Substitutions in a minibinder against the A/B barrel protein HS1

The surface that the binder covered on the stress-response A/B barrel domain-containing protein HS1, from flowering plants, was formed by two helical stretches and a neighbouring loop. It mixed hydrophobic side chains with lysines, glutamates and asparagines.

Target sequence: MEEAKGPVKHVLLASFKDGVSPEKIEELIKGYANLVNLIEPMKAFHWGKDVSIENLHQGYTHIFESTFESKEAVAEYIAHPAHVEFATIFLGSLDKVLVIDYKPTSVSL

Starting 68-residue minibinder: GMSRRMARLIVRGNARYVRRLARKRGFSEARTERAARRFKRLATRFFRNGGDLFDSAAKKRIIREVLQ

Modelled complex:
Amino acid sequence: MEEAKGPVKHVLLASFKDGVSPEKIEELIKGYANLVNLIEPMKAFHWGKDVSIENLHQGYTHIFESTFESKEAVAEYIAHPAHVEFATIFLGSLDKVLVIDYKPTSVSL
Amino acid sequence: GMSRRMARLIVRGNARYVRRLARKRGFSEARTERAARRFKRLATRFFRNGGDLFDSAAKKRIIREVLQ
Repeated sequence: MEEAKGPVKHVLLASFKDGVSPEKIEELIKGYANLVNLIEPMKAFHWGKDVSIENLHQGYTHIFESTFESKEAVAEYIAHPAHVEFATIFLGSLDKVLVIDYKPTSVSL
Repeated sequence: GMSRRMARLIVRGNARYVRRLARKRGFSEARTERAARRFKRLATRFFRNGGDLFDSAAKKRIIREVLQ
């Protein structure tokens, strides 16, 4: 069965290991953003810190959102040498990680 | 600064991009590899001289130079 074409959001929640400096976190964030320049299927990147007030964050402190044109584009990104190298560096600095890939779906009202 | 590990990642990633552009322009395989190697040398020198490899304009300039 062929999957319908449409954007996929690659969402990564993270917390960093206690020994990771703010300067290293900044470098990692810039490195993550720079993948847009190195990996053609990766079309956009945004990040933020948790600002929730309900204390339901489960210990995650940062969110990273990347945009791809399809699930096939995500697969190409995952296998891309620049991603593989970056993931080694990036995941080595994380205490926790959770990834969700989803296709935005509108509700007609 | 940028760590040497991050710099190597950026240099290698852009070298792959240089190869893609060279092939699209019809470079032979030999000319493609020469362009990629020259990019690696110039980008590494830029970094060692205190250049910022996150700077897109600087990287684009080096890419244009090696694809001439």

Every structure and binding outcome here came from computation, not experiment. The starting design had no reliably predicted position on the target, and it served as the first running best.

Step 1 combined p.Met2Lys and p.Phe54Tyr, and was predicted to underperform the running best. These loop substitutions added a positive charge and a ring hydroxyl. Neither design docked convincingly, so contacts could not explain the difference.

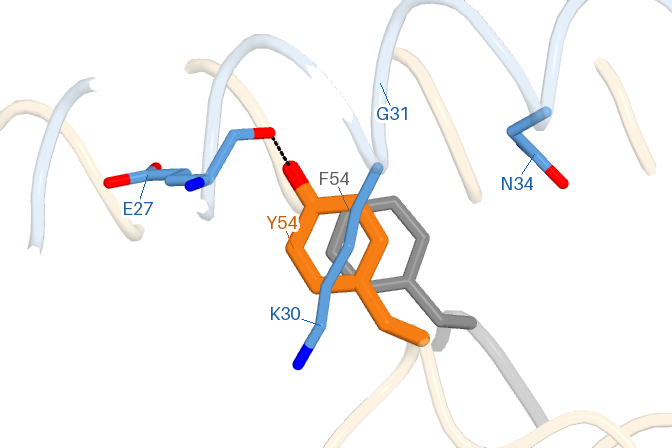
Binder p.Phe54Tyr, with the old side chain gray, the new one orange, and target Glu27, Lys30, Gly31 and Asn34 blue. In every panel, a dashed line is a polar contact in that particular model; the text follows the consensus of the predictions, so the two can differ.

In step 2, p.Arg5Glu raised predicted affinity greatly and became the running best. The binder now took a defined position, with Glu5, in its first helix, resting against target Ile89. Target Lys24 lay nearby, so reversing the charge may have replaced repulsion with attraction.

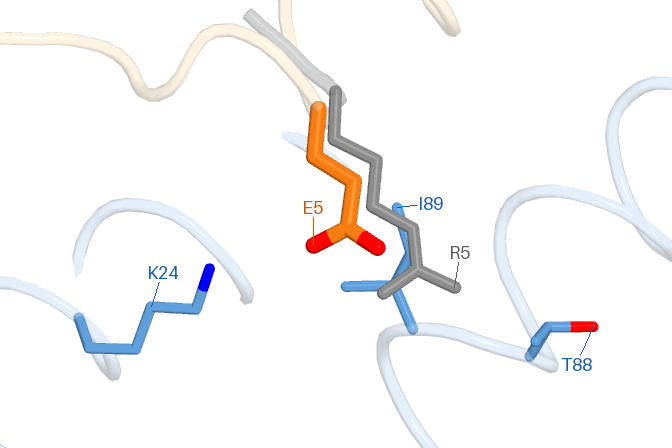
Binder p.Arg5Glu with target Lys24, Thr88 and Ile89.

The step 3 variant, p.Ser3Gln with p.Glu5Asp, behaved in the model as a severely compromised binder. Binder Ser3, in the opening loop, had hydrogen-bonded to target Glu27, including through backbone, and Glu5 had met target Ile89. Lengthening one side chain or shortening the other could have cost the binder its defined position.

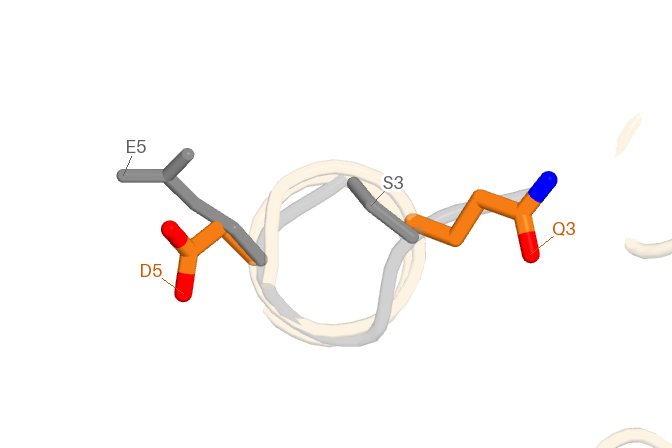
Binder p.Ser3Gln and p.Glu5Asp, with the old binder overlaid on the new pose.

In step 4, p.Met6Leu with p.Lys59Gln was predicted to strongly disfavor complex formation. Binder Met6 had nestled against target Glu27, Leu28, Gly31 and Phe86, while Lys59, in the binder's third helix, hydrogen-bonded to target Asn34. With both changed, the docking became uncertain.

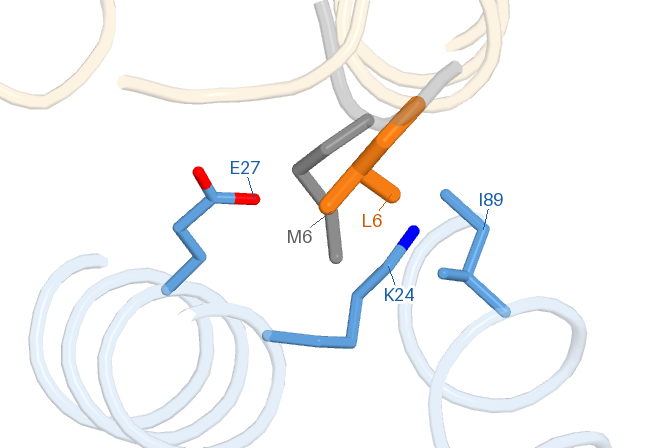
Binder p.Met6Leu with target Lys24, Glu27 and Ile89, the old binder overlaid on the new pose.

Step 5 paired p.Asn14Leu with p.Phe54Lys and fell far below the running best in the prediction. Binder Asn14 had only grazed target Leu38, whereas Phe54 had covered target Lys30, Gly31 and Asn34. No dependable placement remained, perhaps because a positive charge had replaced a ring beside a target lysine.

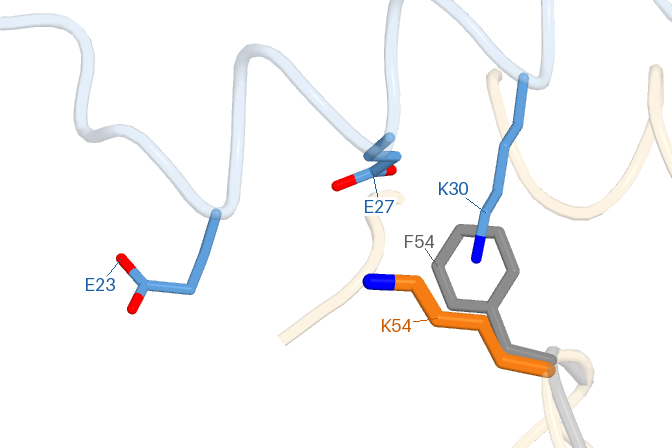
Binder p.Phe54Lys with target Glu23, Glu27 and Lys30, the old binder overlaid on the new pose.

With p.Met6Ala and p.Arg12Glu in step 6, computed affinity dropped sharply. Alanine removed most of the methionine's packing surface, and glutamate put a like charge where binder Arg12 had formed a salt bridge with target Glu85. Either could explain why the binder no longer settled.

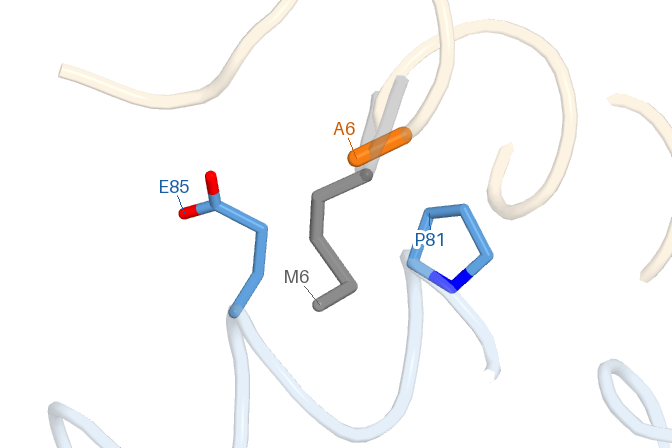
Binder p.Met6Ala with target Pro81 and Glu85, the old binder overlaid on the new pose.

The step 7 variant, p.Lys24Arg, was modelled as about equivalent to the running best and was not kept. Neither side chain at this position in the binder's first helix made a lasting target contact.

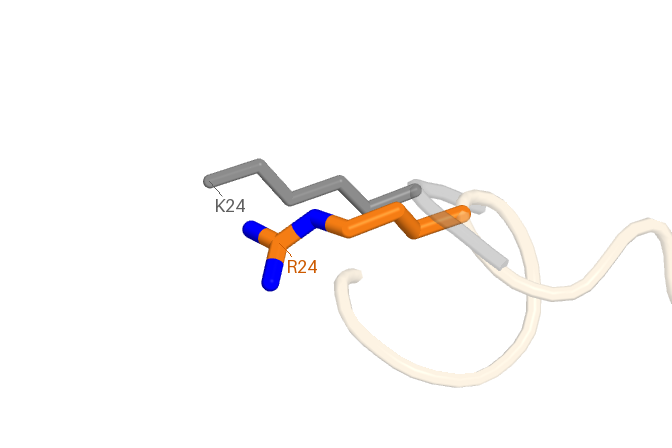
Close-up of binder p.Lys24Arg.

In step 8, p.Ser3Arg with p.Glu5Pro was expected to disfavor the complex heavily. The contacts with target Glu27 and Ile89 gave way to an uncertain pose. Arginine may have been too long to replace the serine's hydrogen bonding, and proline may have altered the start of the helix.

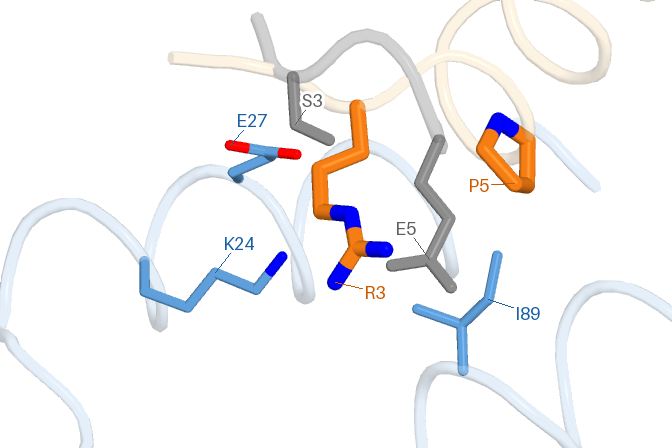
Binder p.Ser3Arg and p.Glu5Pro with target Lys24, Glu27 and Ile89.

Step 9 brought p.Met6Ser and p.Arg16Trp, predicted to underperform by a wide margin. Binder Arg16 had leaned on target Pro81 and paired with target Glu85. Tryptophan could not supply that charge, nor serine the methionine's hydrophobic bulk, and the variant had no clear placement.

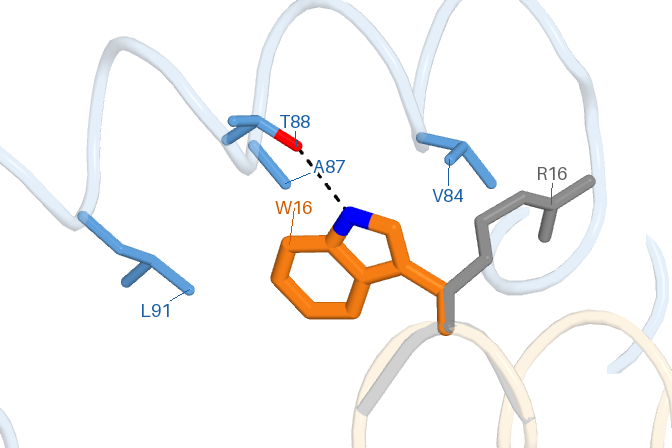
Binder p.Arg16Trp with target Val84, Ala87, Thr88 and Leu91, the old binder overlaid on the new pose.

In step 10, p.Met2Gln lowered predicted affinity relative to the running best. Both side chains merely brushed target Glu27, so the contacts left the loss unexplained.

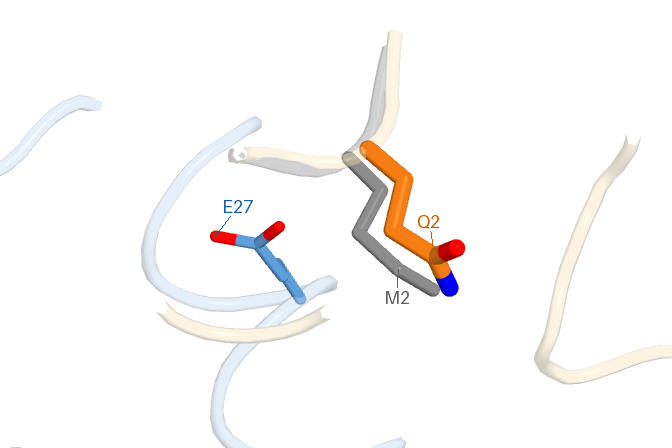
Binder p.Met2Gln with target Glu27.

The step 11 variant carried p.Met6Leu alone and was modelled as a much poorer binder. This substitution was enough to unsettle the pose. Leucine is also hydrophobic, so the site around target Leu28 and Gly31 probably suited methionine's longer, unbranched shape.

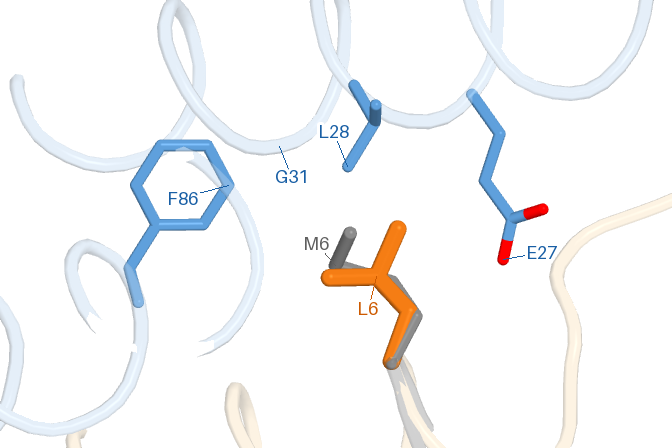
Binder p.Met6Leu with target Glu27, Leu28, Gly31 and Phe86.

In step 12, p.Arg16Lys with p.Arg20Glu was computed to work strongly against complex formation. Binder Lys16 only skimmed target His80, without the arginine's contacts to target Pro81 and Glu85, which suggested that charge alone was insufficient there. Binder Arg20 had lightly touched target Glu40, whereas the like-charged Glu20 found no steady partner.

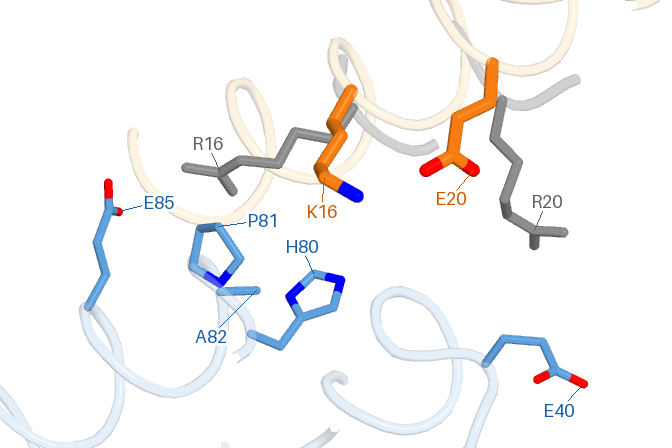
Binder p.Arg16Lys and p.Arg20Glu with target Glu40, His80, Pro81, Ala82 and Glu85.

Step 13 joined p.Met6His to p.Arg16Met, and its predicted standing was far below the running best. The binder could not be placed reliably. A polar ring now replaced the methionine beside target Leu28, and position 16 had no charge for target Glu85, so both may have contributed.

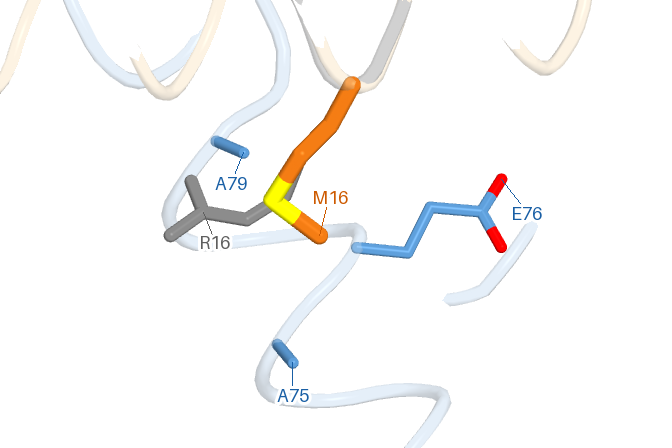
Binder p.Arg16Met with target Ala75, Glu76 and Ala79, the old binder overlaid on the new pose.

With p.Glu5Phe and p.Arg20His in step 14, modelled affinity fell steeply. Binder Glu5 had lain against target Ile89 and Arg20 near target Glu40, but the new pose was doubtful. Losing the acid near target Lys24 was a plausible cause, though not an isolated one.

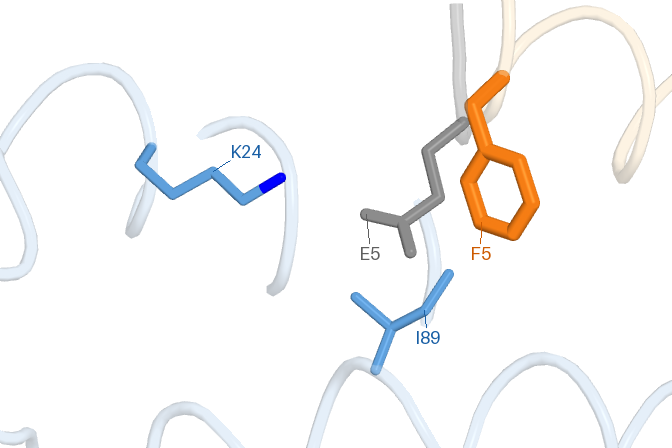
Binder p.Glu5Phe with target Lys24 and Ile89.

The step 15 variant, p.Phe54Met, behaved as a badly weakened binder in the prediction. It lacked a trustworthy pose despite staying hydrophobic. A flat ring probably covered the target helix around Gly31, which has no side chain, better than a flexible chain could.

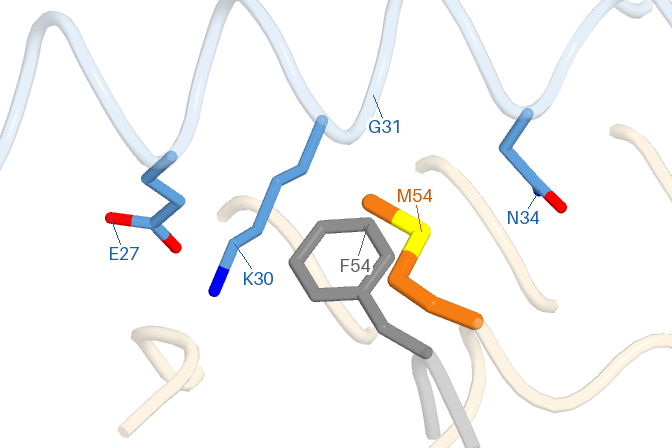
Binder p.Phe54Met with target Glu27, Lys30, Gly31 and Asn34.

In step 16, p.Leu9Phe with p.Tyr17Lys was predicted to strongly favor complex formation, and both joined p.Arg5Glu in the running best. Binder Leu9 had contacted target Glu85, Phe86 and Ile89, and the larger ring also reached target Leu35, Leu38 and Ala82, spanning both helical stretches. Binder Lys17 hydrogen-bonded to the backbone of target Asn37, where tyrosine had made no steady contact. Either gain may have mattered. In exchange, binder Met6 lost target Phe86, while binder Phe54 lost its packing against target Asn34 and binder Lys59 its hydrogen bond to that residue.

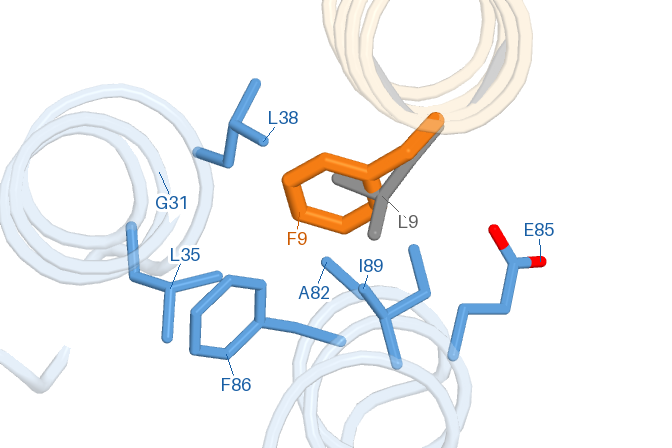
Binder p.Leu9Phe with target Leu35, Leu38, Ala82, Glu85, Phe86 and Ile89.

Step 17 repeated p.Lys24Arg on this new background, and roughly matched the running best in the prediction. Unlike the lysine, the arginine formed a salt bridge with target Glu40. Exposed ion pairs often gain little over contact with water, which may have applied here. It was not carried forward.

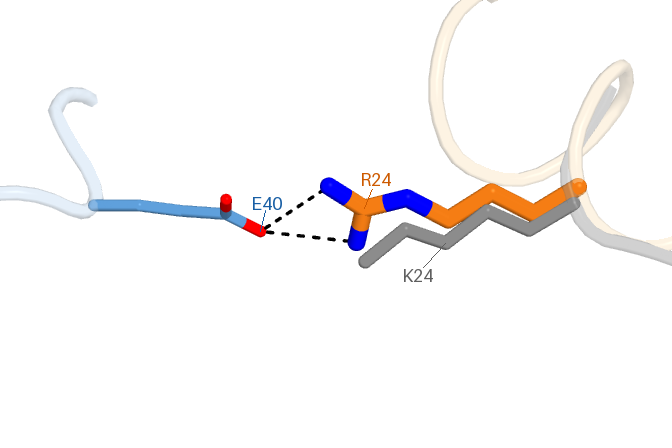
Binder p.Lys24Arg with target Glu40.

With p.Met2Phe and p.Phe9His in step 18, predicted affinity decreased greatly. Binder position 2 still hardly reached target Glu27. Binder His9 kept target Ala82, Phe86 and Ile89 and hydrogen-bonded to target Glu85, but lost target Leu35 and Leu38. A salt bridge between binder Glu5 and target Lys24 also disappeared. The smaller, polar ring probably suited this hydrophobic patch poorly, although position 2 could have contributed.

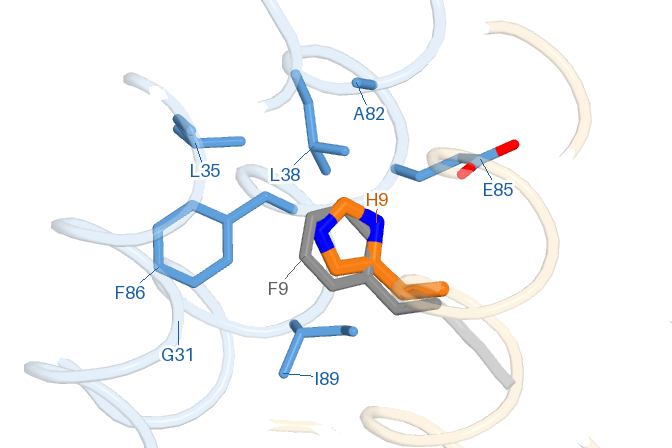
Binder p.Phe9His with target Leu35, Leu38, Ala82, Glu85, Phe86 and Ile89.

The step 19 variant, p.Ile10Leu with p.Lys59Ser, was modelled as an improved binder and became the running best. Binder Leu10 sat against target Asn34, which isoleucine had only grazed, while Ser59 gave up the lysine's faint contact with the same residue. Binder Phe54 also regained target Asn34, and binder Arg20 formed a salt bridge with target Glu40. The pair may have allowed a closer fit around the asparagine, but their contributions were not separated.

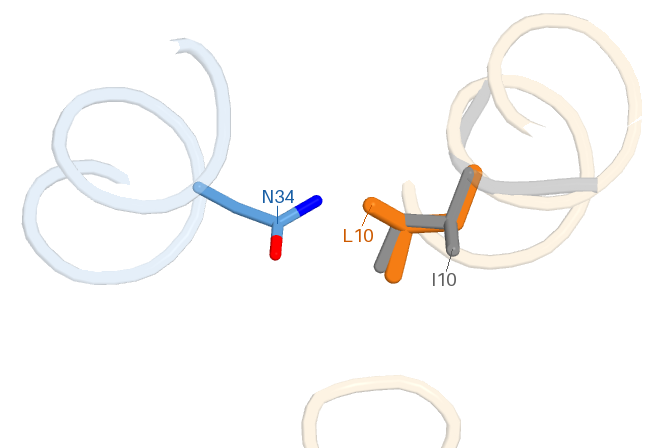
Binder p.Ile10Leu with target Asn34.

The best design overall therefore carried p.Arg5Glu, p.Leu9Phe, p.Ile10Leu, p.Tyr17Lys and p.Lys59Ser. It had a confidently modelled interface and was predicted to bind far better than the start.

Final sequence: GMSREMARFLVRGNARKVRRLARKRGFSEARTERAARRFKRLATRFFRNGGDLFDSAASKRIIREVLQ

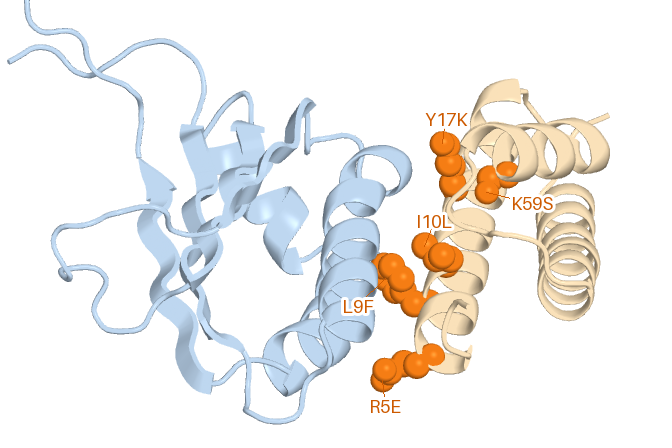
The whole final complex, with the target pale blue, the binder pale orange, and side chains that differ from the start as orange spheres.

Against this target, the predictions favored a binder helix with a carefully shaped hydrophobic centre: Met6 against target Leu28 and Gly31, Phe9 between the two helical stretches, and Leu10 on target Asn34, supported by the binder's aromatic loop residue Phe54. Around that centre they favored complementary polar groups, with binder Ser3 at target Glu27, Glu5 at target Lys24, Arg12 and Arg16 at target Glu85, Lys17 at the backbone of target Asn37, and Arg20 at target Glu40.

Single substitutions argued against arginine at binder position 5, glutamine at 2, and even the conservative choices of leucine at 6 and methionine at 54. Paired substitutions argued, less directly, against a polar ring at 9 and against replacing Ser3 or the arginines facing target Glu85. In these predictions, side-chain shape and reach appeared to matter alongside hydrophobicity and charge.